# Nanobody recognition of an Ada metal-binding domain protein

The target is an Ada DNA repair metal-binding domain-containing protein from Bacteroidota.

Target sequence: MIAHQQLGNRPLQISRKLKMLIDAGMITLGGNRKLKIYGKLNCKSGKRMKAANRVFFSSEVEAVCAGYRPCGHCMKGEYRLWKAKA

Starting nanobody, numbered sequentially along the chain: EVQLVESGGGVVQPGGSLRLSCAASGFTSSLDPMYWYRQAAGIERELIASISWNGVADYADSVKGRFTISRDNSENTMYLQMNSLRAEDTGLYYCVKYDDDGKGWGDYDGYFHWGQGTLVTVSS

A model of the two together, with the target as the first chain:
């Protein structure tokens, strides 16, 4: 899990590092560390998030092991399976 | 109706220990994240610990190594074990539970329910 703030101190530095890690396949998912929810990088819901809450994952397995559950909007199938465990 | 009831607060000497409890009722899911916040006089509320559906905990640096959050999903209860207490730990401790209503993951896409708080006083 990589926090948004760990990518750099300045917006351009962060954007460049994030793009590099996405292109390398080292970041495939995003998350909200306050809500403990993960989702796809292009999810519209994830765009309304403070940088302090934003984290990144390399895989769904990593996100689940960190205690995150799938987004109910962009990962509906995964969310339904998660909710059925209740 | 949803309800969060904290207990276990009290007066303790520096270096002492307390165990806080929070009983949750009326929630549709036992899997939503739970949190401990604290508030000292004249200071904004501080998130000090959080715990996920599967028991993964996160801590503020100010309490890491001294406090342990846990939960019992079958009892809808959350706990905070507080060890090595300091004067700066004095404050009102709130139980908080997220209710996501099956929505997305933006900062404003769900509701946080707050308990009334339990007072912890650390003084010699």
């Amino acid at each position: 899990m990589i926090a948004h703030q760990q990518l750099g101190n300045r917006p351009l530095q962060i954007s460049r590092k994030l793009k590099m890690l996405i292109d390398a396949g080292m970041i495939t998912l995003g998350g909200n560390r306050k809500l403990k929810i993960y989702g796809k990088l292009n999810c519209k819901s994830g765009k309304r998030m403070k940088a302090a809450n934003r984290v990144f994952f390399s895989s769904e397995v990593e996100a689940v092991c960190a205690g995150y559950r799938p987004c109910g909007h962009c990962m509906k199938g995964e969310y339904r399976l998660w909710k059925a465990k209740a | 109706e949803v309800q969060l009831v904290e207990s276990g607060g009290g007066v303790v000497q520096p270096g002492g220990s307390l165990r806080l409890s929070c009983a949750a009722s009326g929630f549709t899911s036992s899997l939503d994240p739970m949190y401990w916040y604290r508030q000292a006089a004249g200071i904004e509320r501080e998130l000090i610990a959080s715990i996920s559906w599967n028991g993964v905990a996160d801590y503020a640096d100010s309490v890491k190594g001294r406090f342990t959050i846990s939960r019992d999903n079958s009892e809808n209860t959350m706990y905070l074990q507080m060890n090595s207490l300091r004067a700066e730990d004095t404050g009102l401790y709130y139980c908080v539970k997220y209710d996501d209503d099956g929505k997305g993951w933006g900062d404003y896409d769900g509701y946080f329910h707050w308990g009334q708080g339990t007072l912890v006083t650390v003084s010699s």

None of these binders has been made or assayed, so all structures and binding effects are predictions.

## CDR1 and the CDR3 loop

The first design substitutes D to N at position 32 in CDR1, and predicted binding is stronger. Neither residue touches the target consistently, so direct contacts do not explain the gain. This becomes the working design, the basis for further substitutions until another improves on it.

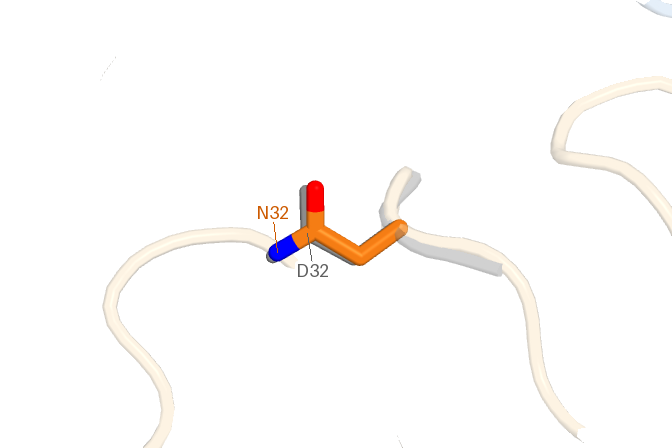
D to N at position 32, with no target residue near enough to draw; close-ups show old side chains in gray, new ones in orange and target residues in blue. The close-ups each come from a single predicted structure, whose polar contacts are dashed; only those that persist from model to model count as bonds in the text.

In CDR3, combining G to D at position 106, Y to G at position 108 and D to N at position 109 is expected to hurt. The salt bridge to target R48 moves from binder position 109 to 106, while binder K103, G104 and D107 lose backbone hydrogen bonds. The loop may sit less well, and the substitutions are dropped.

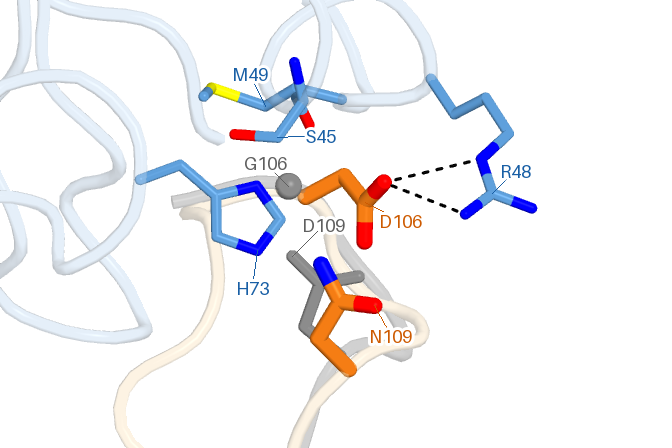
G to D at position 106 and D to N at position 109, with target S45, R48, M49 and H73.

## The aromatic contacts of CDR2 and CDR3

With W to F at position 53, W to F at position 105 and D to E at position 109, predicted binding is improved. Binder F53 still lies against target W82 and also meets G67. Binder F105 takes over the tryptophan's pocket, whose lining includes target G30, G31, I37, C43 and M49. At position 109, a salt bridge to target R48 gives way to hydrogen bonds with S45 and H73. This design alone cannot apportion the credit, and all three substitutions enter the working design.

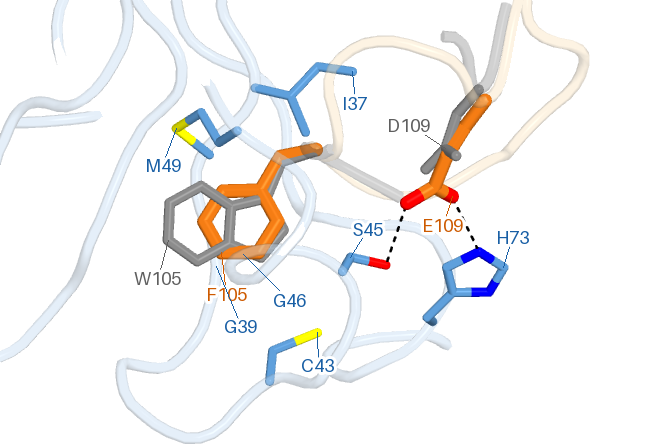
W to F at position 105 and D to E at position 109, with target I37, C43, S45, M49 and H73.

Reverting F to W at position 53 leaves predicted binding essentially unchanged. The larger ring reaches target A86 instead of G67, but both rings rest on W82, which may be what matters. F53 stays.

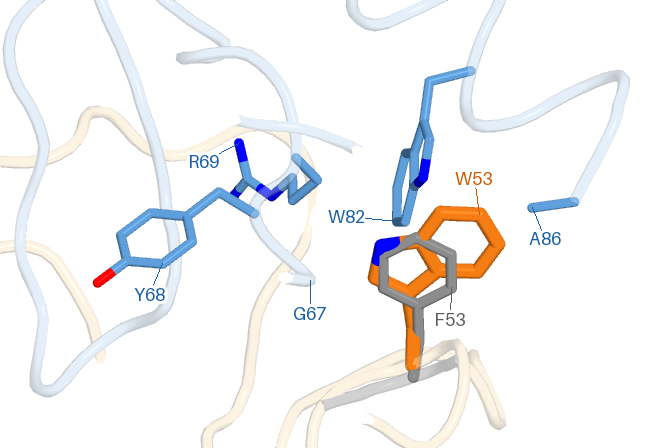
F to W at position 53, with target G67, W82 and A86.

Reverting F to W at position 105 is predicted to diminish binding. Tryptophan keeps the backbone hydrogen bond to target N32 and nearly the same neighbors, lacking only Y38. This isolates a contribution from F105, which is retained; its smaller ring plausibly fits the glycine-rich pocket more comfortably.

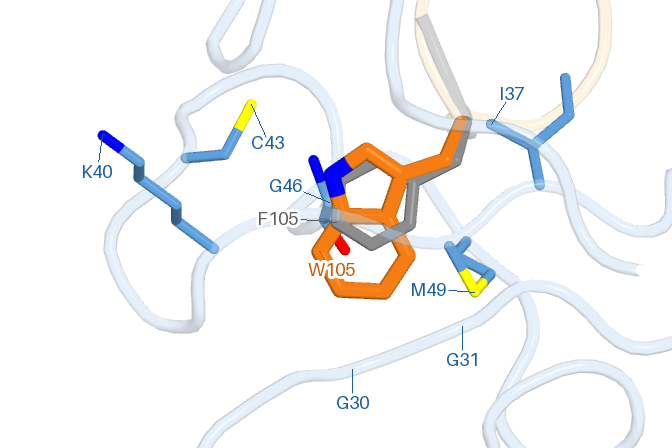
F to W at position 105, among target G30, G31, I37, C43 and M49.

## Around target W82, R69 and K34

Predicted binding is weaker for a design carrying L to I at position 31, N to I at position 54 and K to F at position 103. Binder I31 touches target W82 but no longer A86, I54 settles against target G67, and binder F53 loses W82. Position 103 keeps its backbone hydrogen bonds to target R69 and G72. Looser packing around W82 may be responsible, and none of the three is kept.

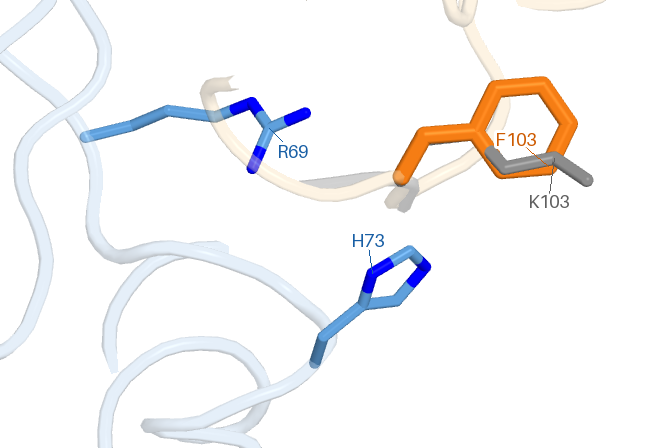
K to F at position 103, beside target R69 and H73.

Substituting Y to R at position 35 sharply reduces predicted binding. Arginine preserves the hydrogen bond to the backbone of target K34 but loses the ring's packing against that residue. It also brings a positive charge near a lysine, which probably adds to the cost.

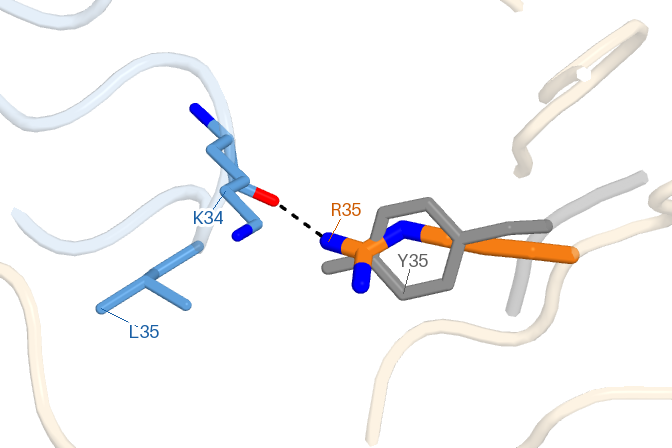
Y to R at position 35, with target K34 and L35.

## The CDR3 glycines and the patch at target K34 and L35

G to L at position 102 is expected to hurt badly. Leucine gains nonpolar contact with target L35 and I37, but the backbone hydrogen bond at this position switches from target Y79 to R69. Binder D100 loses its salt bridge to R69, and binder G104 its hydrogen bond to target H73. Making room for the side chain appears to rearrange the loop.

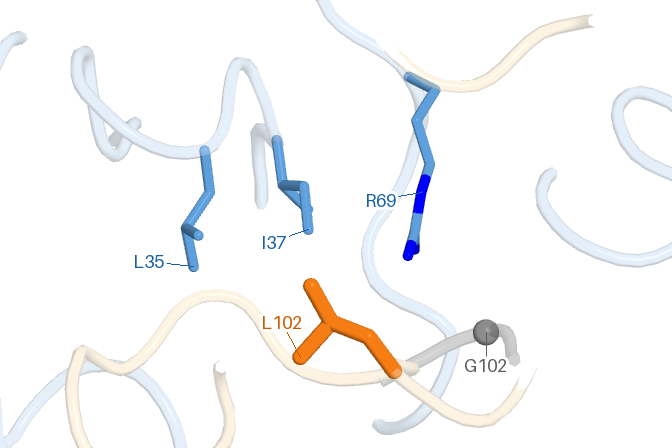
G to L at position 102, with the old binder overlaid on the new pose near target L35, I37 and R69.

With G to A at position 106, predicted binding is far weaker. Alanine, like glycine, only grazes target N32, L35, S45 and R48. However, neighboring binder D107 loses its backbone hydrogen bond to target R48 and its contact with M49, suggesting that the loop cannot accept even a methyl group here without shifting.

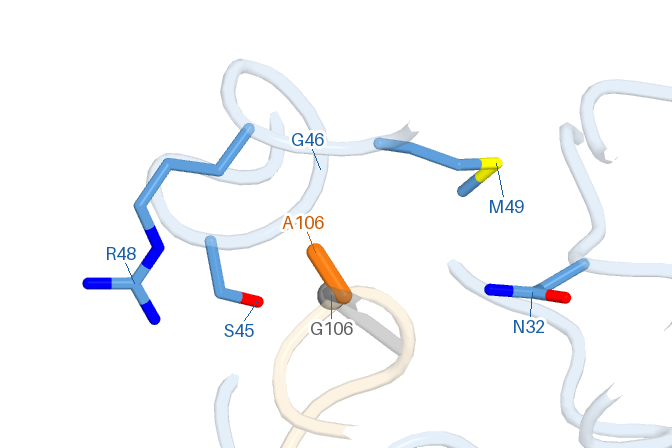
G to A at position 106, with target N32, S45, R48 and M49.

Together, Y to A at position 35, Y to I at position 98 and Y to H at position 108 are predicted to diminish binding. Binder A35 gives up both the packing and the hydrogen bond at target K34, and I98 only brushes target L35, where tyrosine made firm contact. Binder H108 now reaches L35 and new contacts form elsewhere, apparently without making up the loss.

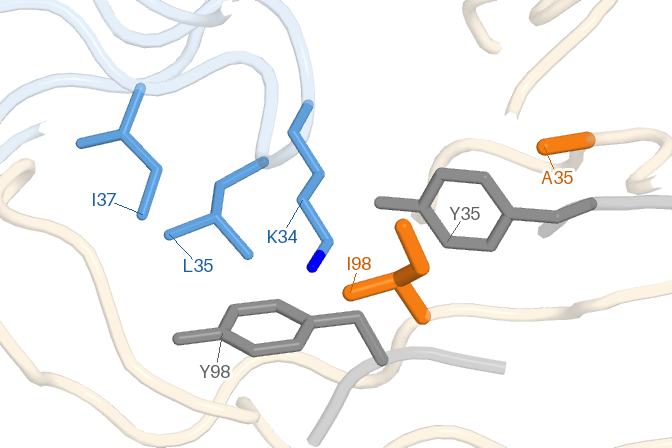
Y to I at position 98 and Y to A at position 35, with target K34, L35 and I37.

A design with G to Y at position 106 has greatly reduced predicted binding. The ring lies against target S45, G46, R48 and M49, far more contact than glycine offers, yet binder D107 loses hydrogen bonds to target N32 and R48. The backbone bond to R48 disappears in the designs with aspartate, alanine and tyrosine alike, so glycine probably serves to position D107.

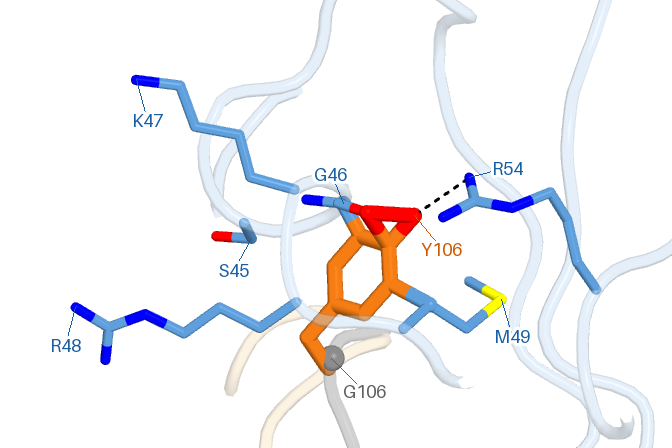
G to Y at position 106, with target S45, G46, R48 and M49.

Predicted binding is much weaker when Y to F at position 35 joins D to N at position 101 and Y to D at position 108. Binder F35 still rests on target K34 but has no hydroxyl to bond to its backbone. Binder N101 merely skims target Y79, and D108 gains a salt bridge to target R48. The missing hydroxyl is a plausible cause, though its effect is not isolated. The working design stands.

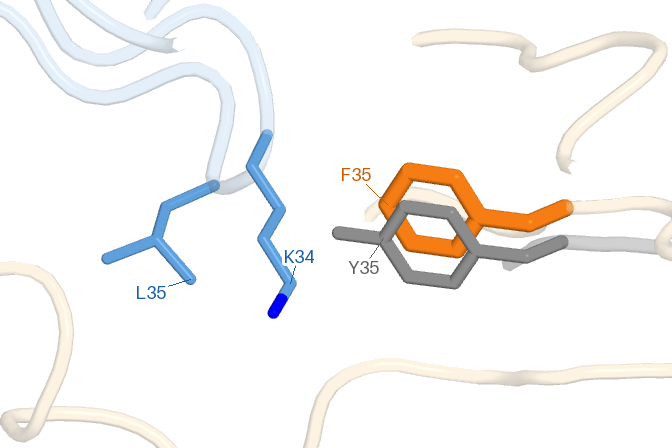
Y to F at position 35, beside target K34 and L35.

## The polar contacts of CDR3 and CDR2

The combination of D to Y at position 100, G to L at position 104 and D to W at position 107 is expected to hurt severely. The complex cannot be modelled reliably, so the new contacts are unknown. In the working design, D100 pairs with target R69, the G104 backbone bonds to target H73, and D107 bonds to target N32, R48, K50 and N53. Bulky replacements would probably disrupt this network.

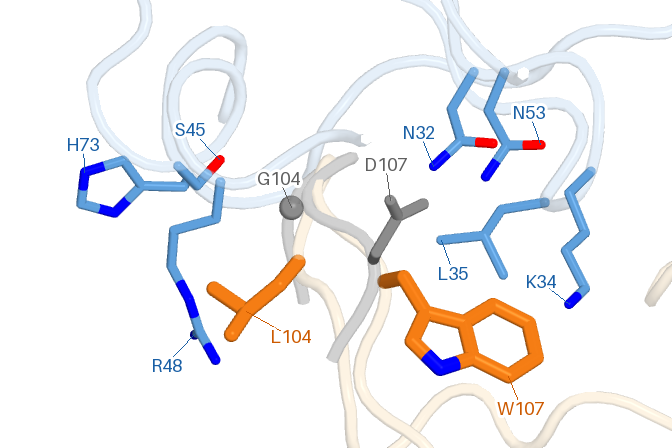
D to W at position 107 and G to L at position 104, with target N32, R48, N53 and H73.

S to D at position 50, S to E at position 52 and K to T at position 103 together weaken predicted binding greatly, leaving the binder's placement uncertain. Both original serines contact target K36, which already has a salt bridge to binder D58. Further carboxylates might crowd that site and repel one another, although the threonine could also contribute.

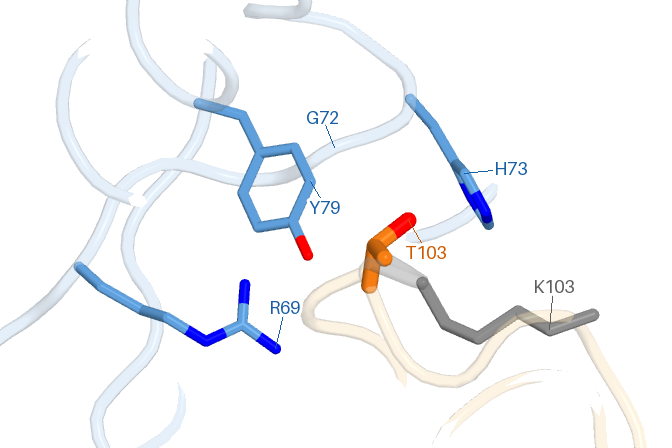
K to T at position 103, with target R69, G72, H73 and Y79.

## The surface at target W82 and the pocket at I37

For F to Y at position 53, predicted binding is about the same. Tyrosine keeps the packing on target G67 and W82 and adds a hydrogen bond to W82, perhaps only repaying the cost of taking its hydroxyl out of water. The working design keeps phenylalanine.

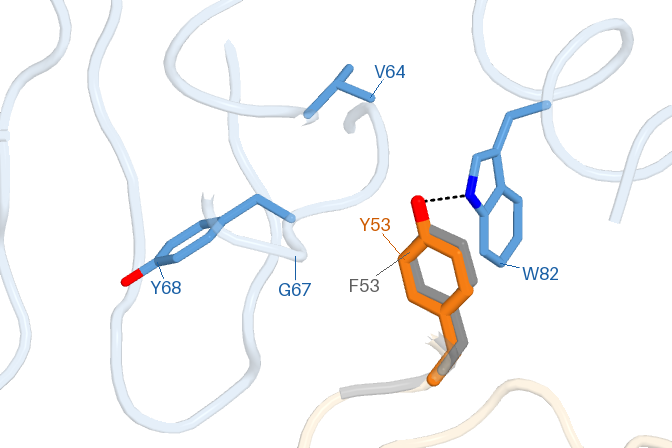
F to Y at position 53, with target V64, G67, Y68 and W82.

A design with F to V at position 53, V to S at position 56 and F to Q at position 112 is predicted to diminish binding drastically, and yields no dependable bound structure. The original side chains cover target G67 and W82, A66 and G67, and K34 and L35, respectively. Smaller or more polar residues presumably surrender too much nonpolar contact at once.

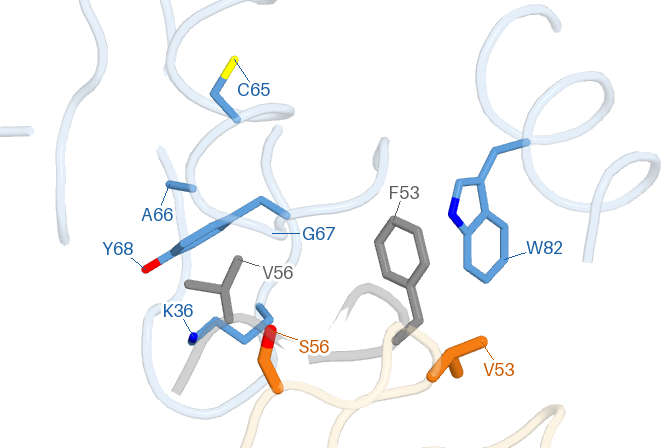
V to S at position 56 and F to V at position 53, with target K36, A66, G67 and W82.

Substituting F to I at position 105 reduces predicted binding. Isoleucine keeps the backbone hydrogen bond to target N32 but no longer reaches G30, G39, G46 or C71. Binder E109 also trades target S45 and H73 for a salt bridge with K50. A short, branched side chain seems to underfill the pocket.

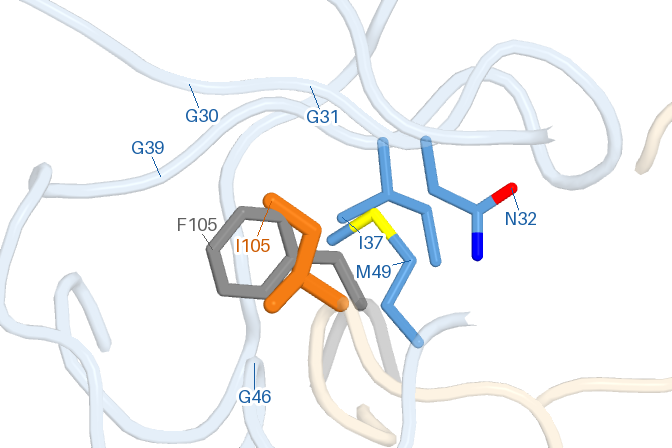
F to I at position 105, among target G30, N32, I37, G39, G46 and M49.

## The interface as a whole

The best design carries D to N at position 32, W to F at positions 53 and 105, and D to E at position 109. Its predicted binding is far stronger than that of the starting nanobody, and its interface is modelled with confidence.

Best design: EVQLVESGGGVVQPGGSLRLSCAASGFTSSLNPMYWYRQAAGIERELIASISFNGVADYADSVKGRFTISRDNSENTMYLQMNSLRAEDTGLYYCVKYDDDGKGFGDYEGYFHWGQGTLVTVSS

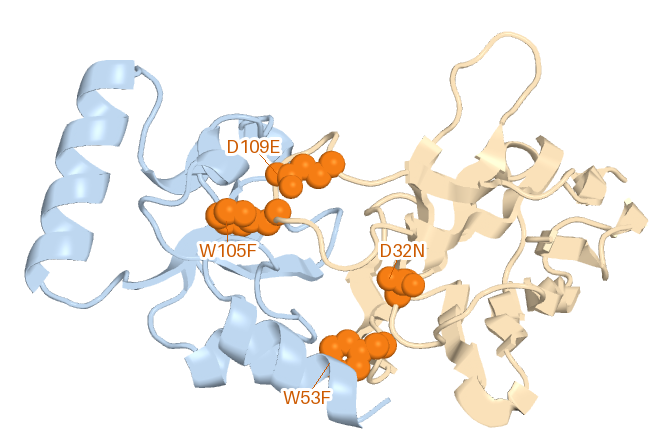
The whole complex, with the target in pale blue, the binder in pale orange and side chains that differ from the start as orange spheres.

The predictions favor phenylalanine at binder position 105, over both tryptophan and isoleucine, for the pocket around target I37, C43 and M49. In the surrounding loop they favor glycine at positions 102 and 106. Evidence from combined substitutions also supports keeping binder G104, D100 for its salt bridge to target R69, and D107 for its hydrogen bonds.

Elsewhere, the preferred binder has tyrosine at position 35, offering both a ring and a hydroxyl to target K34, with Y98 and F112 covering target L35. Phenylalanine, tyrosine and tryptophan serve about equally at position 53, and asparagine is preferred to aspartate at position 32. Small residues at positions 50 and 52 near target K36, and nonpolar V56, also appear worth keeping.

The predictions argue against side chains on those CDR3 glycines, arginine beside target K34, and stripping aromatic rings from the interface. Added packing or a new salt bridge is not expected to compensate for disturbing the backbone hydrogen bonds that seat CDR3.